Target, a bacterial peptidyl-prolyl cis-trans isomerase: MSKMYTSPPELRIDPAKNYTATLQTNKGEVEVEFFPADAPNTVNNFVCLAEDGYFDETPFHRIVKGFVIQGGDPTGTGSGGPGYQFNDETVTRDYERGILAMANAGPNTNGSQFFIVLDDLRGRLPKNYTIFGRVTGGLDVVDAIAETPTASGRSGEKSTPTEPVTLEKVTVSES

Starting minibinder: MKKVKELKDDDLDIVKAEIFEEDGKYYVRFYDKDGEFLVEKEITEYYVKSKNLTLYHLNMLAFQ

This is the structural model for those sequences.
């Protein structure tokens, strides 16, 4: 049963500090660093949800080779979220391989779904998706996730993994 | 339905999107590299009027 909330978490992180995380997956570990100065509310949202166990055993439910791997929906349907939405934060970086960004359904509709960029999307994806971190280790694990066989899902897109690809736990470190 | 916009990109498995309007509503149709229709979804006018609309953008919006 996925957790549901009524409002975004209050700011708990210190944007002047360093935040990193280990994403434990059934394909291995991915190390990330966050950009709290760029996107304090988005980093705070991700960290708070992670520490509350929201992402525990959540799928990477959508895999598009050469584009993104997408997760952060405990229902695995692409329609799930935490029960609230929050505002975009200004995008000042490019969508380079390894960038973490928020999926959304239009302006100011961020919930919990996020994606990891697989390939350079400069000039292809407009800066409408808040960037909040990047992969610092385990890009080979990201690639292993991205190589998972896919089939057509409900939408008709051939992006639904045919075997489990799971974010088992997110462990956040502050320094 | 009246086609109002068409987007193409050779780097995705979904290579084309056509946007249609009917009675003030907008719909996007996606096609694969073989010309096969995949799915139609309703989208808001906001995206139709966007100067930065790309096939990648529509893909992110339509296939969550």
């Amino acid at each position: 049963m996925s957790k549901m909330y009524t409002s975004p978490p209050e700011l708990r992180i210190d944007p002047a500090k360093n935040y990193t995380a280990t994403l434990q997956t059934n394909k291995g570990e991915v190390e990330v660093e966050f950009f709290p100065a760029d996107a304090p509310n988005t980093v705070n949202n991700f960290v708070c949800l992670a520490e509350d166990g929201y992402f525990d055993e959540t799928p990477f439910h959508r895999i598009v080779k050469g584009f993104v791997i997408q997760g952060g929906d405990p229902t695995g349907t692409g329609s799930g979220g935490p029960g609230y939405q929050f505002n975009d934060e200004t995008v000042t970086r490019d969508y380079e391989r390894g960038i973490l960004a928020m999926a959304n359904a239009g302006p100011n509709t961020n919930g919990s779904q996020f994606f990891i960029v697989l390939d350079d999307l400069r000039g292809r994806l407009p800066k409408n998706y808040t960037i909040f971190g990047r992969v610092t280790g385990g890009l080979d694990v990201v690639d292993a996730i991205a190589e998972t066989p896919t089939a057509s899902g409900r939408s008709g897109e051939k992006s639904t993994p045919t075997e489990p690809v799971t974010l088992e736990k997110v462990t956040v470190s502050e320094s | 339905m009246k086609k109002v916009k068409e987007l193409k990109d050779d780097d995705l498995d979904i290579v084309k999107a056509e946007i249609f309007e009917e009675d003030g509503k907008y719909y996007v149709r996606f096609y694969d590299k073989d010309g096969e229709f995949l799915v139609e979804k309703e989208i808001t006018e906001y995206y139709v009027k966007s100067k930065n609309l790309t096939l990648y953008h529509l893909n992110m919006l339509a296939f969550q």

All structures and binding effects described here were predicted by computation, and none were measured.

The first round tried F63->V in the binder's C-terminal loop, and with it in place the binder was predicted to bind more loosely. Neither the starting design nor this variant could be placed reliably on the target, so no contact explained the cost of the smaller side chain. The starting design remained the current lead.

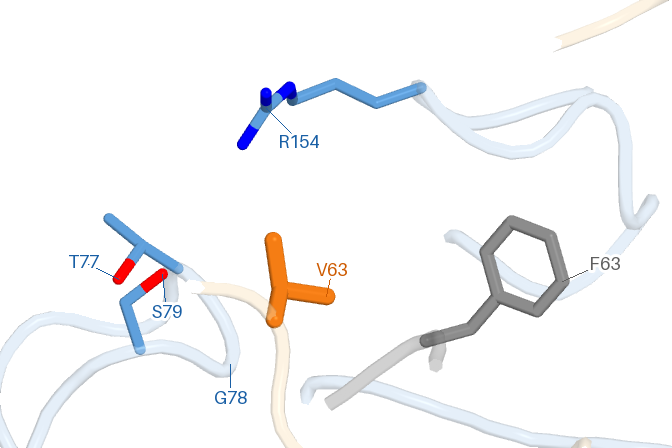
F63->V near target T77, G78, S79 and R154, with the old binder overlaid on the new pose, the old side chain gray, the new one orange and target residues blue. Each close-up shows one of several predicted models, with close polar atoms joined by dashes; the text goes by what most predictions agree on, which may be fewer bonds.

After L12->A/L38->T, in a loop and the fourth strand, predicted affinity was lower. Both mutations removed hydrophobic bulk, but the binding geometry stayed uncertain and their effects could not be separated.

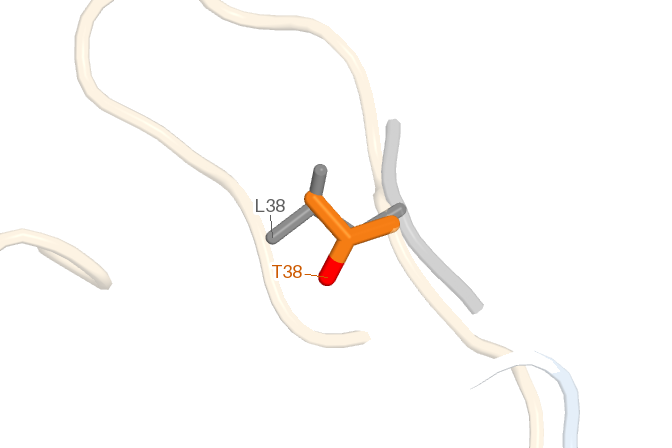
L38->T, with no target residue near enough to be drawn.

In simulations of the complex, L12->M/L61->R was predicted to bind less favorably than the current lead. The pair kept position 12 hydrophobic and put a charge into the second helix, again without a dependable pose to interpret.

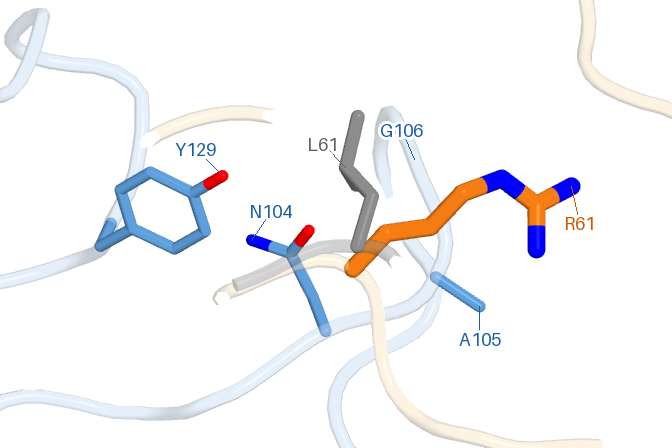
L61->R beside target N104, A105, G106 and Y129.

Once M60->F was introduced in the second helix, the binder was expected to hold the target more loosely. A rigid ring replaced a flexible side chain, and the binder's placement remained unresolved.

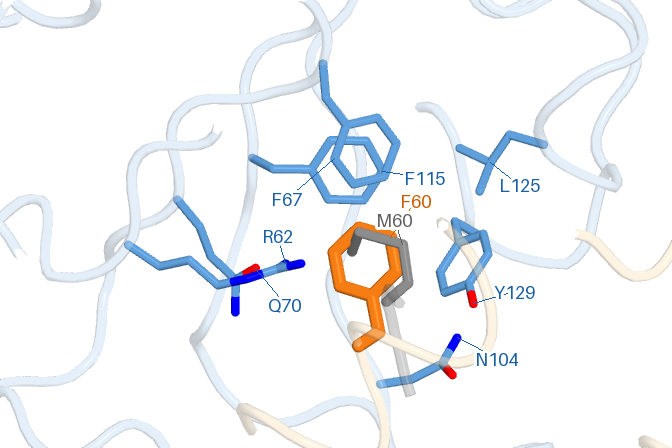
M60->F among target R62, F67, F115 and Y129.

After M60->W/F63->N, computed affinity fell. This round put a still larger ring on the helix and took one off the terminal loop, yielding no trustworthy contacts that could single out either change.

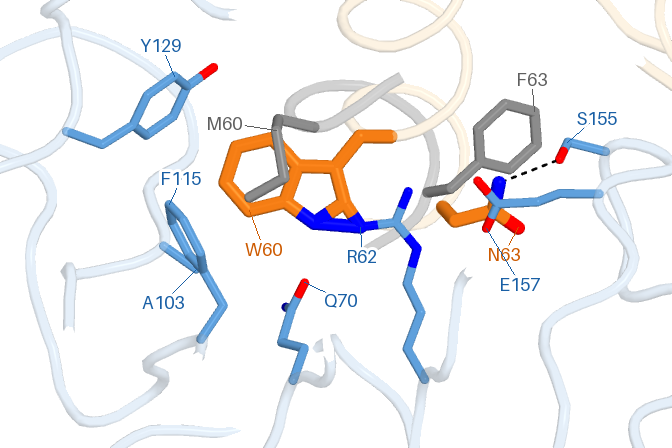
M60->W/F63->N with target R62, Q70, F115, Y129 and E157.

In complex with the target, H57->N/M60->I was computed to bind less favorably than the current lead. Asparagine and the branched isoleucine are not ideal helix residues, which may have mattered in the second helix, but the complex was too uncertain to say.

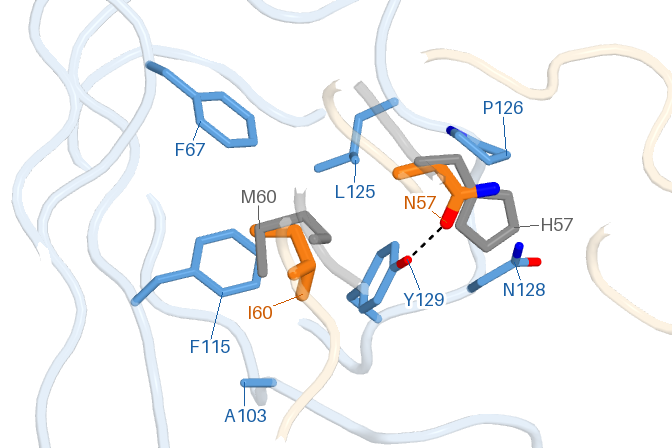
H57->N/M60->I with target F67, F115, P126 and Y129.

With H57->Q alone, the binder was predicted to bind more loosely. Exchanging the imidazole ring for a flexible amide did not settle it on the target.

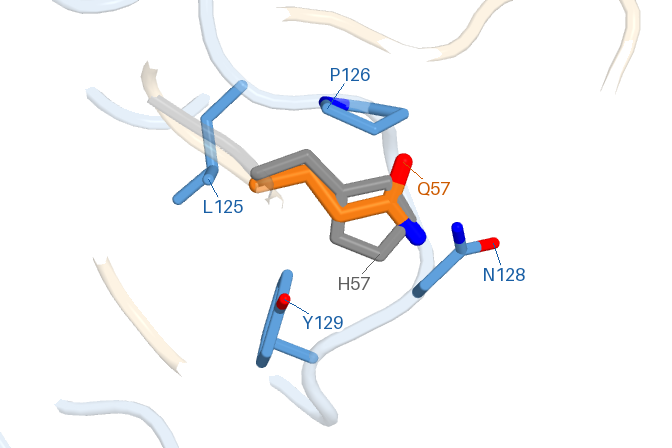
H57->Q near target L125, P126, N128 and Y129.

After F63->Y, predicted affinity was lower. Adding a hydroxyl to the ring in the terminal loop left the binding mode undefined, and the starting sequence was still the current lead.

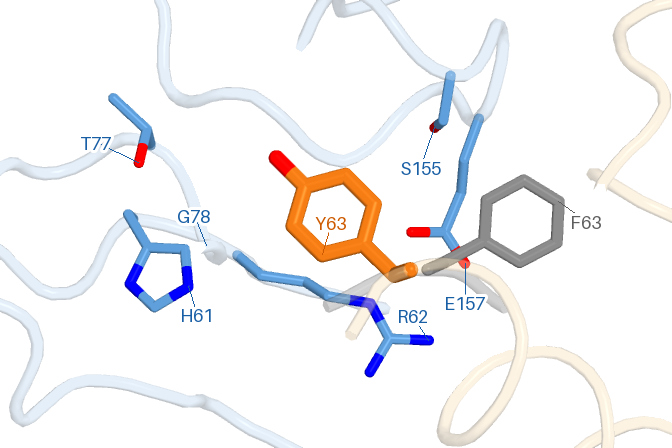
F63->Y near target H61, R62, T77, G78, S155 and E157.

In simulations, H57->Q/A62->L was predicted to bind more favorably than the current lead, and a well-defined complex appeared. Binder Q57 lay against target P126 and Y129, with a backbone hydrogen bond to the latter, while binder L62 in the terminal loop rested on target S155 and E157. Since H57->Q alone had lost ground, the leucine made the difference in this pairing, plausibly by reaching surface that alanine could not. It was never tried without Q57, and both mutations were carried forward.

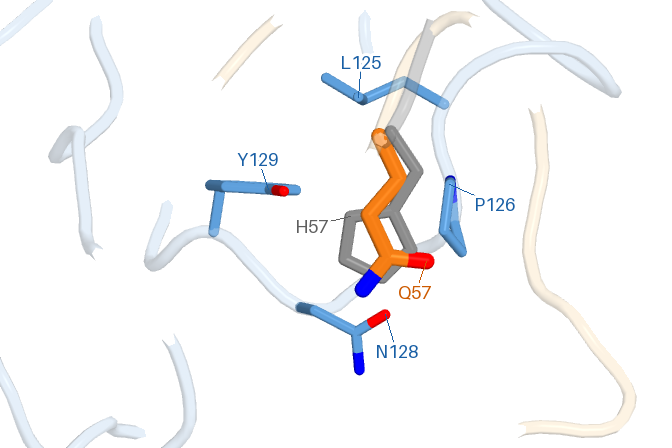
H57->Q with target L125, P126, N128 and Y129.

Once N59->R/F63->Y was introduced, the binder was predicted to bind far more tightly. On the second helix, R59 kept the asparagine's backbone hydrogen bond to target R62, and added packing on target F67 and a salt bridge with E157, although it brought a positive charge close to R62. Binder F63 had leaned on target R62 and Q70. The tyrosine stayed against R62 and formed hydrogen bonds to target T160 and, through its backbone, Q70. F63->Y had been unfavorable in the starting design, so any benefit from it probably depended on the new setting. The gain could not be divided between the mutations, and both joined the current lead.

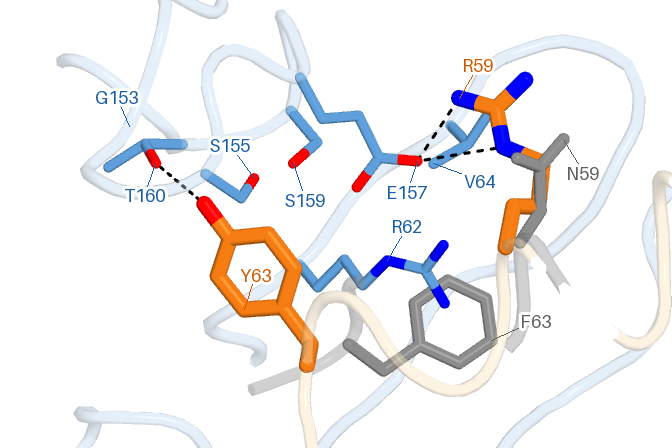
N59->R/F63->Y with target R62, V64, S155, E157 and T160.

After L62->N/Q64->G, computed affinity was much lower. The asparagine gave up the leucine's packing on target S155 and E157 and only grazed G78. Binder Q64 had rested on target A105 and shared a backbone hydrogen bond with G78, whereas the glycine just brushed T77 and R154. A new contact between binder Y46 and target G106 did not compensate. A less hydrophobic, more flexible tail probably sat poorly here.

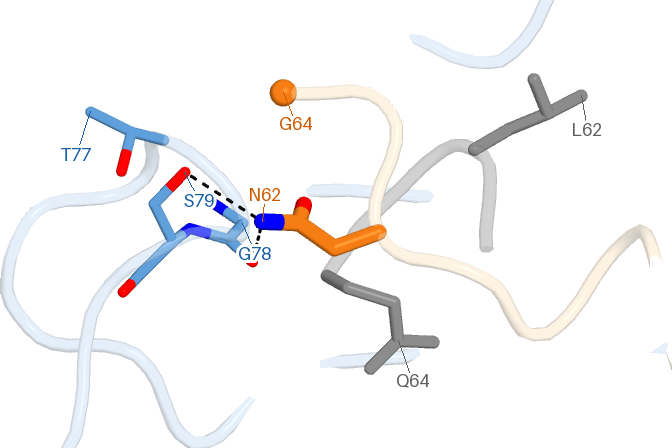
L62->N/Q64->G near target T77, G78 and S79, with the old binder overlaid on the new pose.

In the simulated complex, Y47->Q in the first helix was predicted to bind far less favorably than the current lead. The tyrosine had hydrogen-bonded to the backbone of both target A105 and G106, while the glutamine reached only A105. The long, rigid ring may have held its hydroxyl where it could serve both.

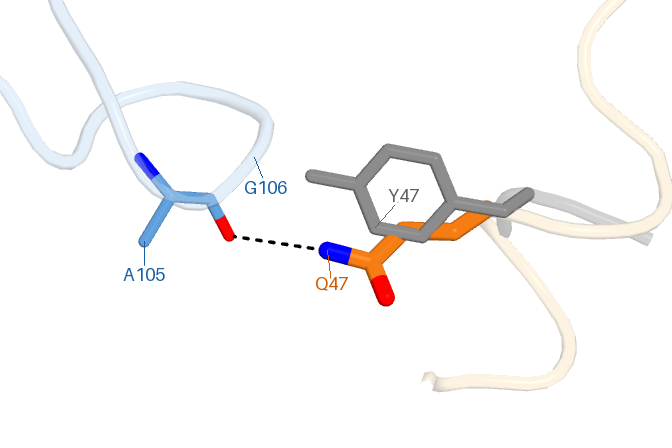
Y47->Q beside target A105 and G106.

With M60->F/L62->S in place, the binder was expected to bind much more loosely, and it no longer had a reliable position on the target. Binder M60 had occupied a hydrophobic pocket formed by target F67, A103, F115 and Y129, and L62 had covered target S155 and E157. A stiff ring may have fitted that pocket poorly, and serine was probably too small and polar to replace leucine, but neither effect was isolated.

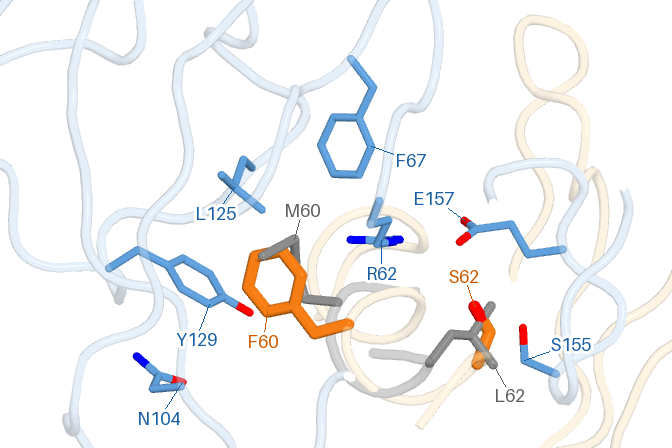
M60->F/L62->S overlaid on the earlier pose, with target R62, F67, Y129, S155 and E157.

After L38->R/Y56->K, predicted affinity dropped sharply and the complex became uncertain. Binder L38 had touched target G156 from the fourth strand, and Y56 on the second helix had lain against target F67, L121 and R124. Lysine would have put a positive charge beside two hydrophobic residues and an arginine, a likely mismatch, though the strand mutation could also have contributed.

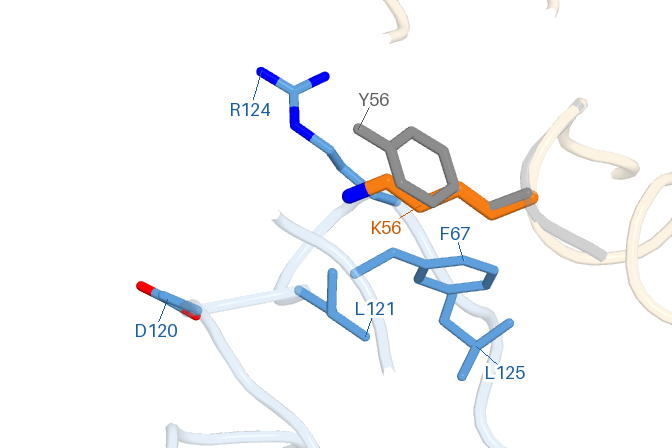
Y56->K overlaid on the earlier pose, with target F67, D120, L121, R124 and L125.

In simulations, D13->I/Q64->A was computed to bind far less favorably than the current lead. Binder D13, in a loop, had made only glancing contact with target K158, while Q64 had engaged target G78 and A105. The variant could not be placed dependably, so contacts did not explain the size of the loss.

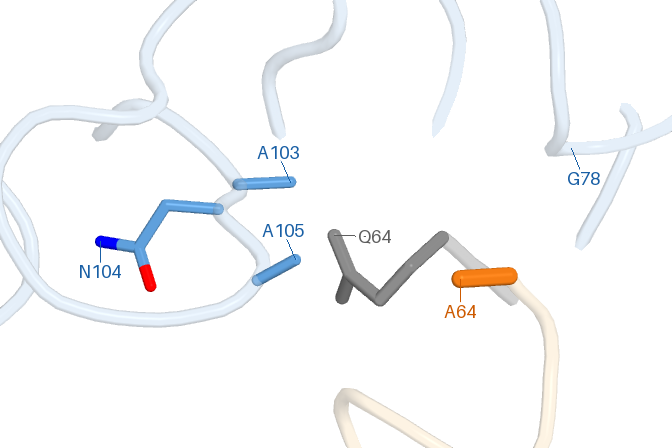
Q64->A overlaid on the earlier pose, with target G78, A103, N104 and A105.

Once D11->N was introduced, the binder was predicted to bind more tightly. This loop residue traded a salt bridge with target R124 for simple packing, and binder D9 on the first strand came to lie against the same arginine. Removing one of several neighboring negative charges may have let D9 take over as its partner. This variant became the current lead.

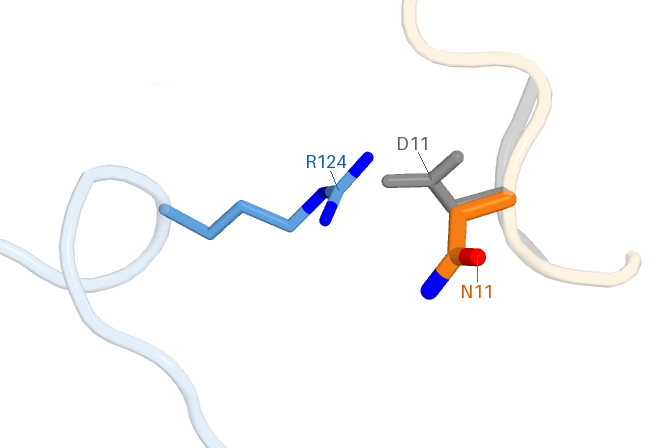
D11->N beside target R124.

After Y46->N/Q64->E, computed affinity was far lower. Binder Y46 on the first helix had rested on target P107, which the asparagine hardly reached. Position 64 by now only skimmed the target, and glutamate did little more. The contact of binder D9 with target R124 and the hydrogen bond from binder Y47 to target A105 also disappeared. Aromatic rings pack well on proline, so losing one was a plausible cause, though the added charge could not be excluded.

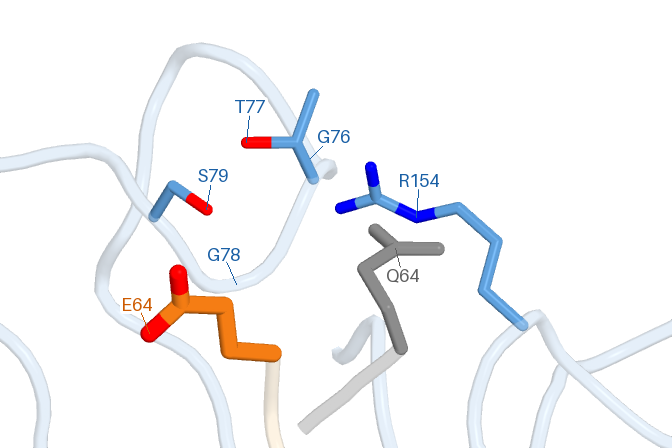
Q64->E near target G76, T77, G78, S79 and R154.

In complex with the target, R59->H was predicted to bind much less favorably than the current lead. The histidine packed against target V64, F67 and E157 and hydrogen-bonded to R62 and E157, but the salt bridge was gone. Binder D9 also lost its contact with target R124, as did binder L12 with target G66. Pairing charges with E157 appeared to be worth more than relieving repulsion from R62.

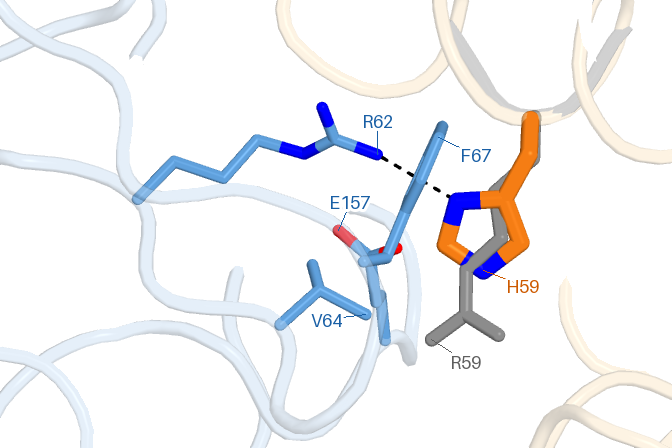
R59->H with target R62, V64, F67 and E157.

With T54->A/R59->M in place, the binder was expected to bind more loosely. In the loop before the second helix, alanine kept the threonine's contact with target P126 but lost its packing on R124 and its hydrogen bond to that residue's backbone. Methionine retained target F67 and the backbone bond to R62 but no longer engaged E157. Binder M60 gained a contact with target A103, apparently too little to offset the polar interactions lost at the two sites.

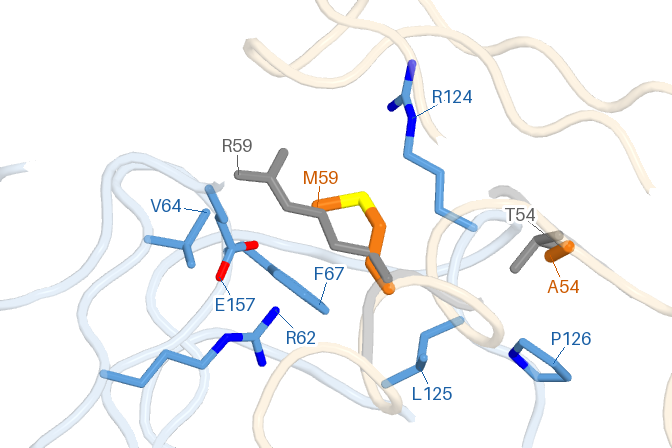
T54->A/R59->M with target R62, F67, R124, P126 and E157.

The best design carried D11->N/H57->Q/N59->R/A62->L/F63->Y. It was predicted to bind far better than the starting design, with a confidently modelled interface.

Final sequence: MKKVKELKDDNLDIVKAEIFEEDGKYYVRFYDKDGEFLVEKEITEYYVKSKNLTLYQLRMLLYQ

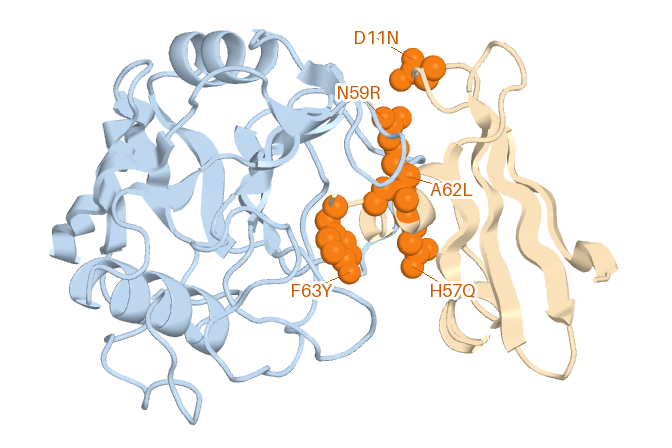
The whole final complex, with the target pale blue, the binder pale orange and the side chains that differ from the start as orange spheres.

The predictions favored a binder whose second helix covered the target's hydrophobic patch, with an aromatic Y56 against target F67, L121 and R124, a flexible, nonpolar M60 among target F67, F115 and Y129, and Q57 beside target P126 and Y129. Position 59 did best with a long, positive side chain that reached target E157. In the tail, they favored a hydrophobic L62 on target S155 and E157 and an aromatic residue at 63 against target R62. Around this core, binder Y46 and Y47 held the target loop from A105 to P107, while binder D9, a neutral N11 and T54 gathered around target R124.

The predictions argued most directly against glutamine at binder position 47 and histidine at 59. Rings or branching at 60, small polar residues at 46 or 62, positive charges at 38 and 56, and replacements for Q64 also appeared only in losing variants, although that evidence came from paired mutations or uncertain complexes.